The starting design is a nanobody that rests all three of its CDR loops on the strands and an adjoining loop of a PKD/Chitinase domain-containing protein from Chloroflexota. The structures and binding effects described here all come from computation, and none has been measured.

Target sequence: MPNGDKFGIGDEVKVIIRVSDPDGVKLFKWGVFTQNNVAVEGGDRNCGNATECGIDEEFEAVLEGTFQVGVEAEDANGKRTIETKQIYVG

Starting nanobody: EVQLVESGGGLVQAGGSLRLSCAASGRKFSLYDMGWFRQAPGKERTFVARIDSGGSSTYYADSVKGRFTISRDNAKNTVYLQMNSLKPEDTAIYYCAAWAFFSTSENPDYWGQGTQVTVSS

Structure prediction before any mutation:
Amino acid sequence: MPNGDKFGIGDEVKVIIRVSDPDGVKLFKWGVFTQNNVAVEGGDRNCGNATECGIDEEFEAVLEGTFQVGVEAEDANGKRTIETKQIYVG
Amino acid sequence: EVQLVESGGGLVQAGGSLRLSCAASGRKFSLYDMGWFRQAPGKERTFVARIDSGGSSTYYADSVKGRFTISRDNAKNTVYLQMNSLKPEDTAIYYCAAWAFFSTSENPDYWGQGTQVTVSS
Repeated sequence: MPNGDKFGIGDEVKVIIRVSDPDGVKLFKWGVFTQNNVAVEGGDRNCGNATECGIDEEFEAVLEGTFQVGVEAEDANGKRTIETKQIYVG
Repeated sequence: EVQLVESGGGLVQAGGSLRLSCAASGRKFSLYDMGWFRQAPGKERTFVARIDSGGSSTYYADSVKGRFTISRDNAKNTVYLQMNSLKPEDTAIYYCAAWAFFSTSENPDYWGQGTQVTVSS
């Protein structure tokens, strides 16, 4: 998940996500949603119970507005953690 | 927009079975939790079942546990509700519903039009 929170139309938005769990990360998913919760970008990754897992992805900002970026990680025991962050494209 | 269209409702005798389907439109179906709600005549809409976006976790209202099974096919953008051992109390309009996978709200982001299920004695 990028930590920047403001972008312009046409910018490359970097999504840098790192998840860790001493019990092992089974999988995680991520998505970029409009304020009406329409998914515009996203994906998932099978982490194979590694104790650390992550992605470095980029997408082009093509719509202005406020977006929610969500990340959900599931550990090897089935426990789920969700984090969200807002970004703005203007 | 995410659009949801239910099918498979109908009239069935108590003890019988029905399978409901919900076809979803829109991009990235695999990023939504999906679910079913129902509304009996004169009652408020109530939760029936939810399945996470990846399909591995399911949640049910106590009144349907053991009788109803929710499933999804992400390649077909479809969610299903298998309803077994139906009772007259299951008579309701059944609504397909969707949440962004990170949502903790009890209120779905999107609803279908509903399909009628009637269980006769």

Numbering runs sequentially along each chain, without an antibody scheme, and all substitutions are in the nanobody. In CDR1, Leu31 and Tyr32 lie against the target's Phe33 and Ala39. In CDR2, Asp52 forms a salt bridge with the target's Arg80. CDR3 lays Phe101 and Phe102 across the strands, while Asp109 and Tyr110 reach the target's loop at Asn36 and Asn37.

Problem: What does G54W, in CDR2, do to the starting design?

Solution: The modelled interface improves. Glycine only grazes the target's Lys29, whereas tryptophan lies against its Leu27, Phe28, Lys29, Asp44, Glu72 and Arg80 and hydrogen-bonds to Glu72. The broad ring probably suits the long hydrocarbon stems of lysine and arginine. G54W is carried forward.

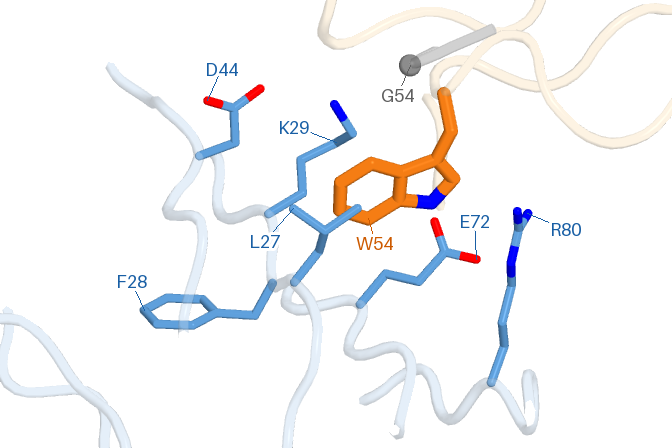
G54W, with the old side chain gray, the new one orange, and target residues including Leu27, Lys29, Glu72 and Arg80 blue. Only one of the repeated predictions is pictured each time, with dashes for its possible hydrogen bonds; the text goes by what most predictions agree on, which may be fewer bonds.

Problem: How does S53D, next door, compare with the best design so far?

Solution: The modelled interface is essentially unchanged. Serine rests on the target's Lys29, and aspartate makes a salt bridge to it but sits near the target's Glu72. Attraction and repulsion may cancel. Ser53 stays.

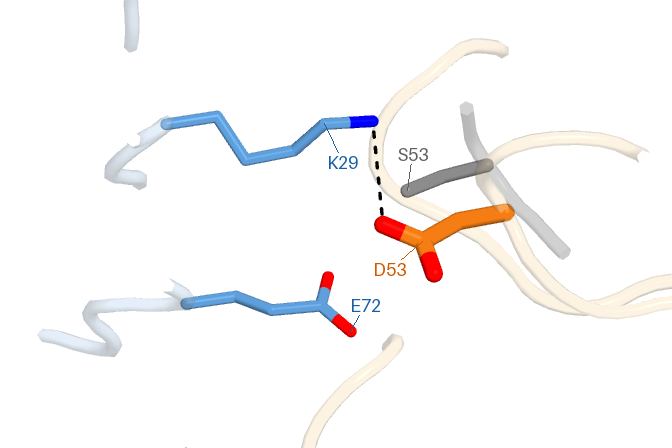
S53D with target Lys29 and Glu72.

Problem: What follows from S56D in CDR2 together with Y110F in CDR3?

Solution: The pair improves the modelled interface. Asp56 turns a hydrogen bond with the target's Arg80 into a salt bridge, despite the target's Glu74 nearby. Phe110 gives up a hydrogen bond to the backbone of target Asn36, keeps touching Asn37 and adds Val38. Either could be responsible, and both are kept.

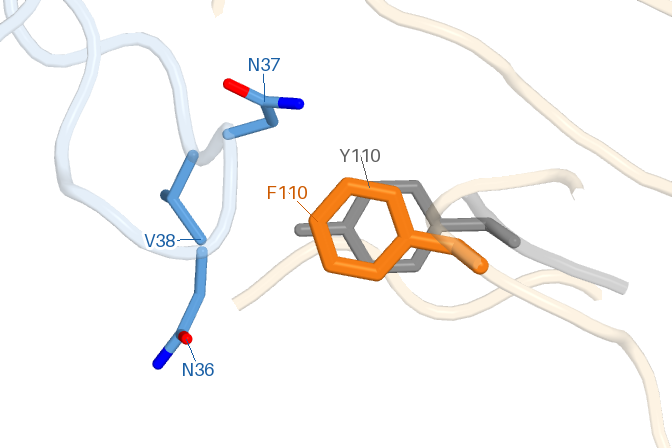
Y110F with target Asn36, Asn37 and Val38.

Problem: What happens when Y32I is combined with W54E?

Solution: The modelled interface deteriorates sharply, and no reliable pose emerges. Isoleucine lacks the ring and hydroxyl of Tyr32, which lies on the target's Phe33 and Ala39 and hydrogen-bonds to the backbone of Asn37 and Ala39. Glutamate removes the ring at 54. This design cannot apportion the damage and is dropped.

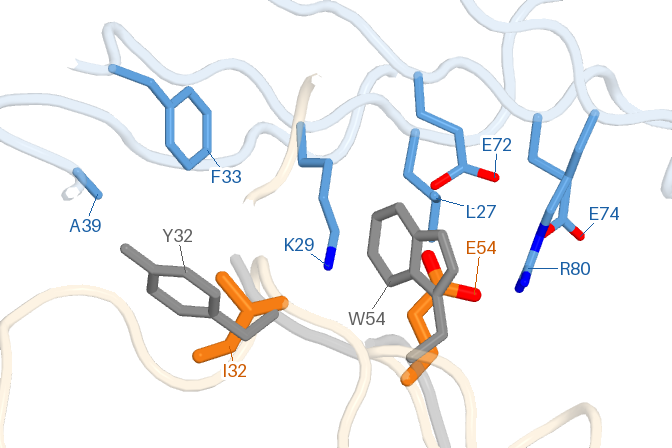
W54E and Y32I laid onto the earlier pose, with target residues including Lys29, Phe33, Ala39 and Glu72.

Problem: What is the effect of A100P in CDR3?

Solution: The modelled interface holds level. Proline touches the target's Phe33 and Asn37 just as alanine does, so either compact side chain seems to fit. Ala100 remains.

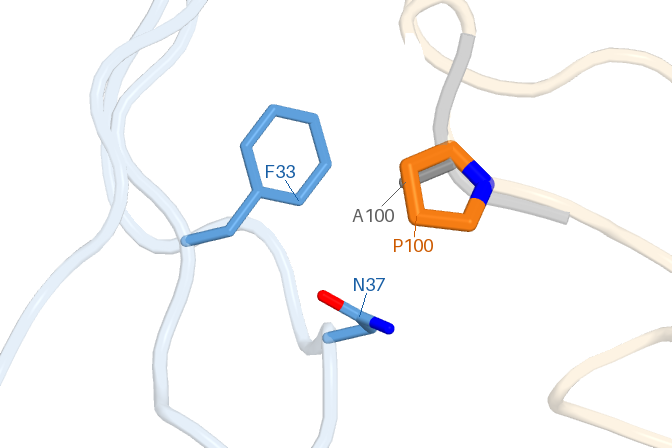
A100P with target Phe33 and Asn37.

Problem: How do K28R and Y32Q fare together in CDR1?

Solution: The modelled interface deteriorates severely, leaving the nanobody without a trustworthy placement. Lys28 had contacted the target's Ala39, Glu41 and the backbone of Gly42. Arginine preserves its charge, so suspicion falls on the loss of Tyr32, though neither substitution is isolated. Both are discarded.

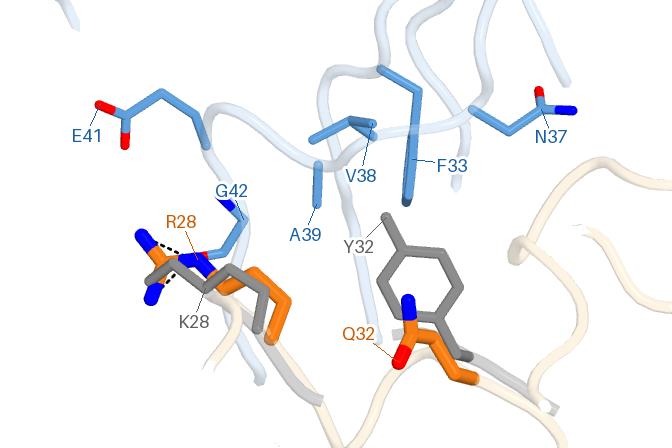
K28R and Y32Q with target residues including Phe33, Asn37, Ala39 and Glu41.

Problem: What does F102S do in CDR3?

Solution: It makes little difference to the modelled interface. Phenylalanine rests on the target's Phe33, Gln68 and Thr84, while serine only brushes that area. The contacts do not explain why the loss costs so little. Phe102 is retained.

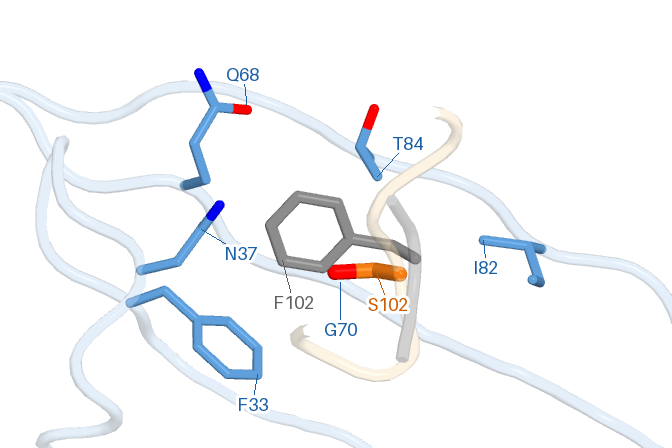
F102S with target residues including Phe33, Gln68 and Thr84.

Problem: What comes of pairing W54Q with D109T?

Solution: A large deterioration of the modelled interface follows. Thr109 keeps aspartate's hydrogen bond and packing with the target's Asn37. Gln54, however, merely skims the target's Lys29 and Asp44, and the bridge from nanobody Asp56 to target Arg80 disappears. That points to position 54 without proving it. Neither is adopted.

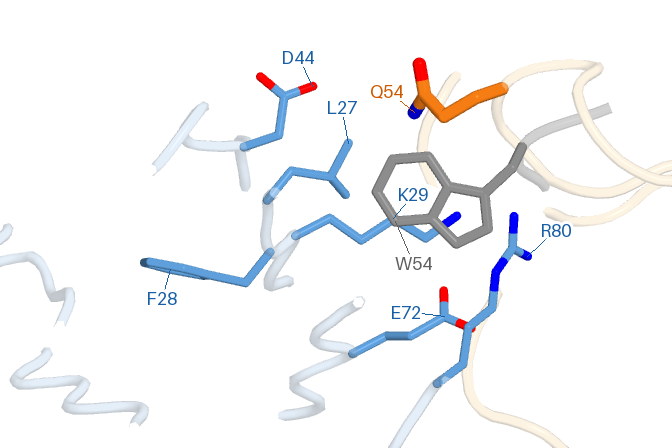
W54Q with target residues including Lys29, Asp44, Glu72 and Arg80.

Problem: What does the reversion W54G do to the best design so far?

Solution: The modelled interface deteriorates. Glycine loses the packing on the target's Leu27, Glu72 and Arg80 and the hydrogen bond to Glu72, leaving a faint touch on Lys29. Tryptophan evidently still contributes with Asp56 and Phe110 present, and it stays.

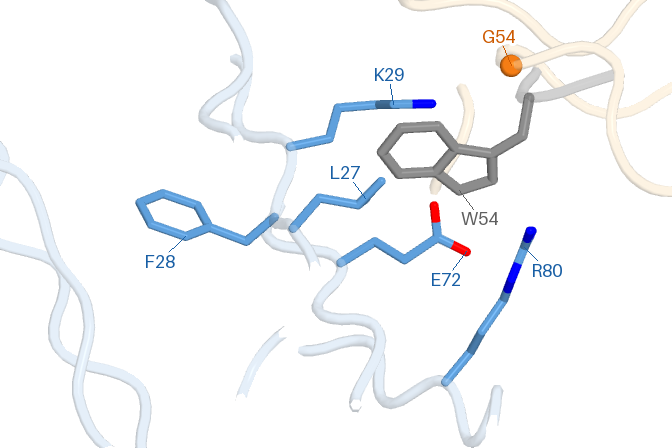
W54G with target residues including Leu27, Lys29, Glu72 and Arg80.

Problem: How does the design respond to S53F with F102G?

Solution: Its modelled interface deteriorates greatly. Phe53 presses on the target's Lys29 and Glu72 in place of serine's hydrogen bond to Lys29, and Gly102 keeps only a trace of contact with target Ile82. Since serine is tolerated at 102, bulk at 53 may be at fault, but glycine could also loosen CDR3. Both are set aside.

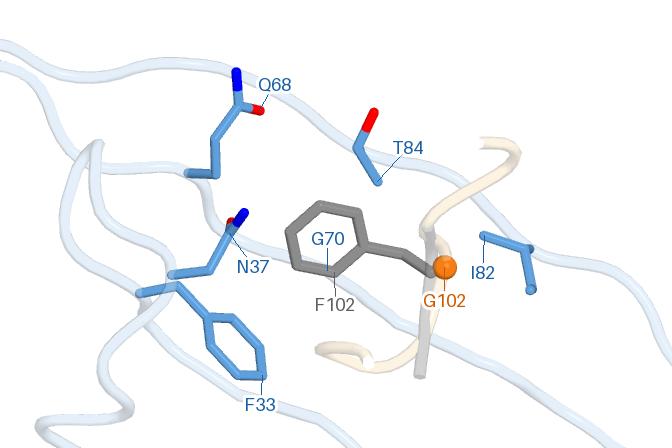
F102G with target residues including Phe33, Gln68, Ile82 and Thr84.

Problem: What does D109L change in CDR3?

Solution: The modelled interface deteriorates. Leucine lies against the target's Asn36 and Asn37 but cannot make aspartate's hydrogen bond to Asn37. This polar loop appears to prefer a polar partner, and Asp109 is kept.

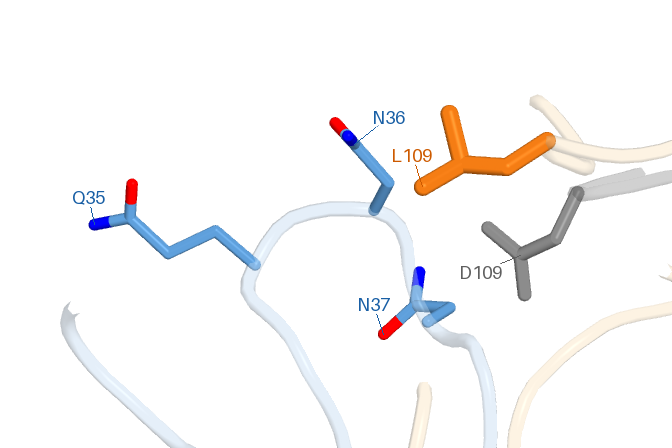
D109L with target Gln35, Asn36 and Asn37.

Problem: How does F110H fare at the neighboring position?

Solution: The modelled interface is about as good as before. Histidine exchanges packing on the target's Asn37 and Val38 for a hydrogen bond to the Asn37 backbone, apparently an even trade. Phe110 remains.

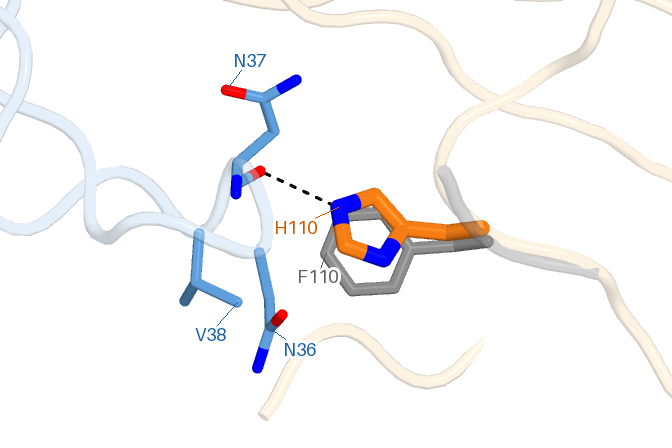
F110H with target Asn36, Asn37 and Val38.

Problem: What results from S53N?

Solution: No clear change appears in the modelled interface. Asparagine, like serine, hydrogen-bonds to the target's Lys29, though it uses its backbone. Small polar residues seem interchangeable here, and Ser53 stays.

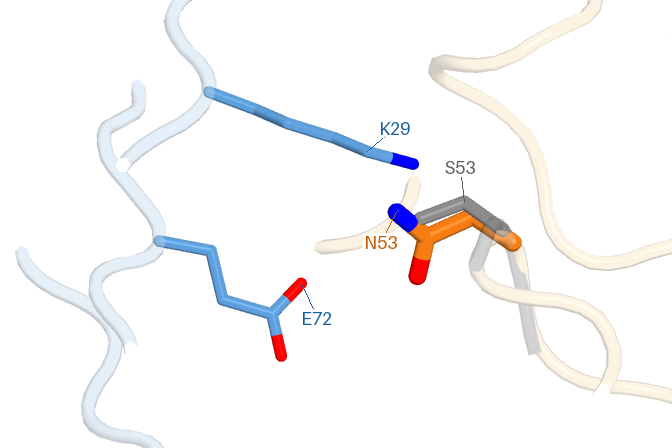
S53N with target Lys29 and Glu72.

Problem: What does W54E do on its own?

Solution: The modelled interface deteriorates. Glutamate gains salt bridges to the target's Lys29 and Arg80, but loses most of the ring's packing and puts a negative charge near Glu72. The drop is smaller than with Y32I added, suggesting that Tyr32 matters in its own right. Trp54 is retained.

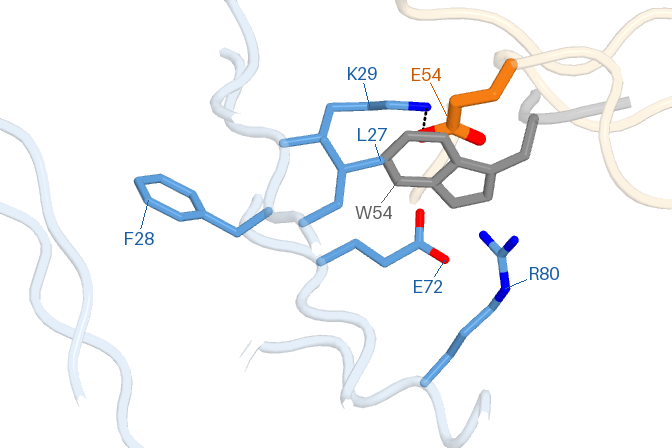
W54E with target residues including Lys29, Glu72 and Arg80.

Problem: What happens with K28F and S30Y together in CDR1?

Solution: The modelled interface improves. The nanobody's Phe28 loses lysine's hydrogen bond but covers the target from Ala39 through Gly42. Tyr30 keeps its backbone hydrogen bond to target Lys29, and now both lies on Gly43 and hydrogen-bonds to its backbone. Glycines leave a strand exposed, which may suit flat rings. The pair shares the credit and is carried forward.

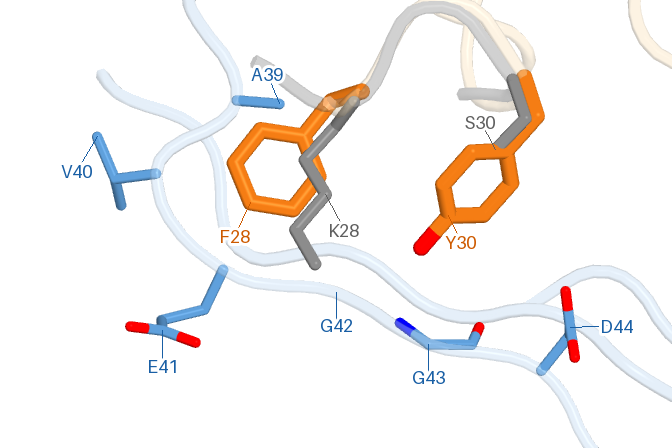
K28F and S30Y with the target stretch from Ala39 to Asp44.

Problem: What is the effect of enlarging the nanobody's new ring through F28W?

Solution: The modelled interface stays much the same. Tryptophan covers the same target stretch, Ala39 through Gly42, so its extra size finds no new partner. The nanobody keeps Phe28.

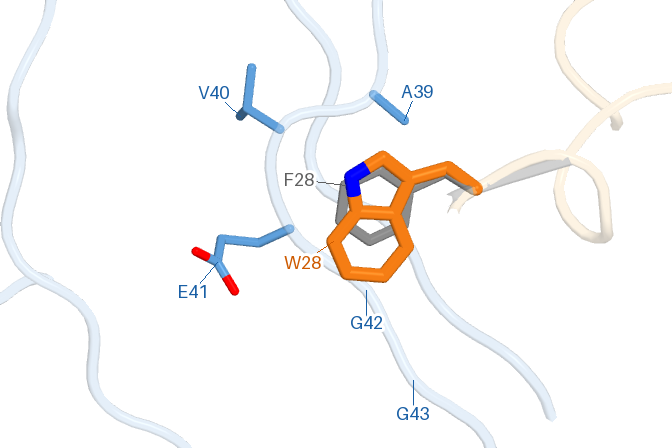
F28W with the target stretch from Ala39 to Gly43.

Problem: How does F101H fare in CDR3?

Solution: The modelled interface deteriorates. Phenylalanine spans the target's Phe33, Gly70, Val71, Glu72 and Ile82, whereas histidine contacts only Glu72. Its new hydrogen bond there apparently cannot replace the largely hydrophobic packing. Phe101 stays.

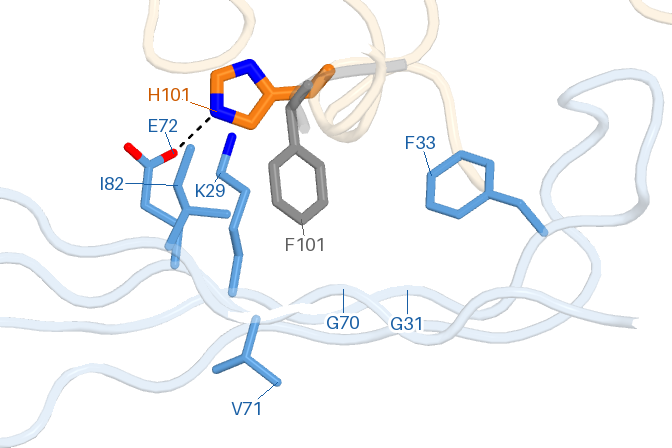
F101H with target residues including Phe33, Gly70, Val71, Glu72 and Ile82.

Problem: What follows from W54F combined with F110Y?

Solution: Together they make the modelled interface deteriorate. Phe54 touches the same target residues as tryptophan but cannot hydrogen-bond to Glu72, and the nanobody's Asp52 now sits near that like charge. Tyr110 trades packing on the target's Asn37 and Val38 for a bond to the Asn37 backbone. Histidine makes that trade harmlessly, so W54F is the likelier cause, though it is not isolated. Neither is kept.

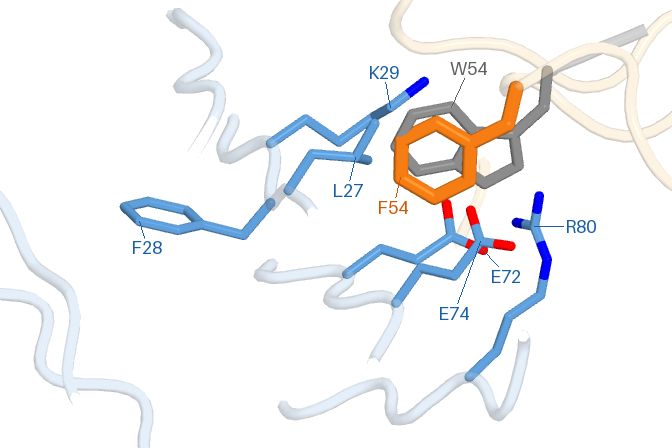
W54F with target residues including Leu27, Lys29, Glu72 and Arg80.

The best design overall carries K28F, S30Y, G54W, S56D and Y110F. Its modelled interface is greatly improved over the start and is predicted with confidence.

Final nanobody: EVQLVESGGGLVQAGGSLRLSCAASGRFFYLYDMGWFRQAPGKERTFVARIDSWGDSTYYADSVKGRFTISRDNAKNTVYLQMNSLKPEDTAIYYCAAWAFFSTSENPDFWGQGTQVTVSS

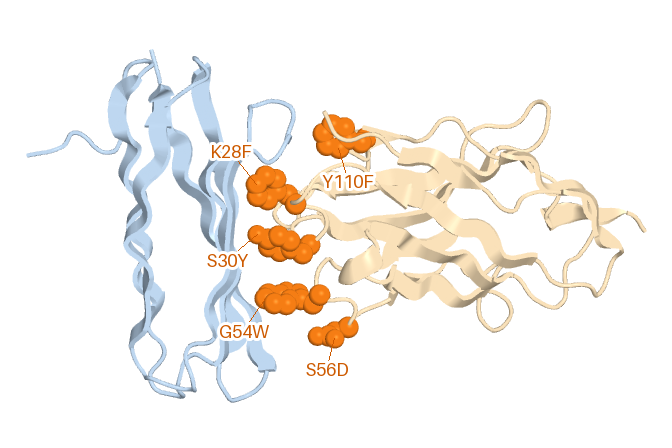
The final complex, with the target pale blue, the nanobody pale orange and the side chains that differ from the start as orange spheres.

For this target, the predictions favor aromatic side chains spread across the strands, with polar partners alongside. The best evidence is for tryptophan at nanobody position 54, covering the target's Leu27, Lys29 and Arg80 while bonding to Glu72, and for phenylalanine at 101, spanning the patch from target Phe33 to Ile82. Tyr32 looks important for holding the target's backbone at Asn37 and Ala39, although it is never changed alone. Rings at nanobody positions 28 and 30 are favored as a pair along the target's Ala39 to Gly43. The best design also sets Asp52 and Asp56 against target Arg80 and uses Asp109 to hydrogen-bond to target Asn37.

There is more latitude at nanobody position 53 among small polar residues, at 100 between alanine and proline, at 102 between phenylalanine and serine, and at 110 between phenylalanine and histidine. The predictions argue against replacing Trp54, giving up hydrophobic packing at 101 and losing the hydrogen bond at 109. More tentatively, they discourage changing Tyr32 or combining bulk at 53 with glycine at 102.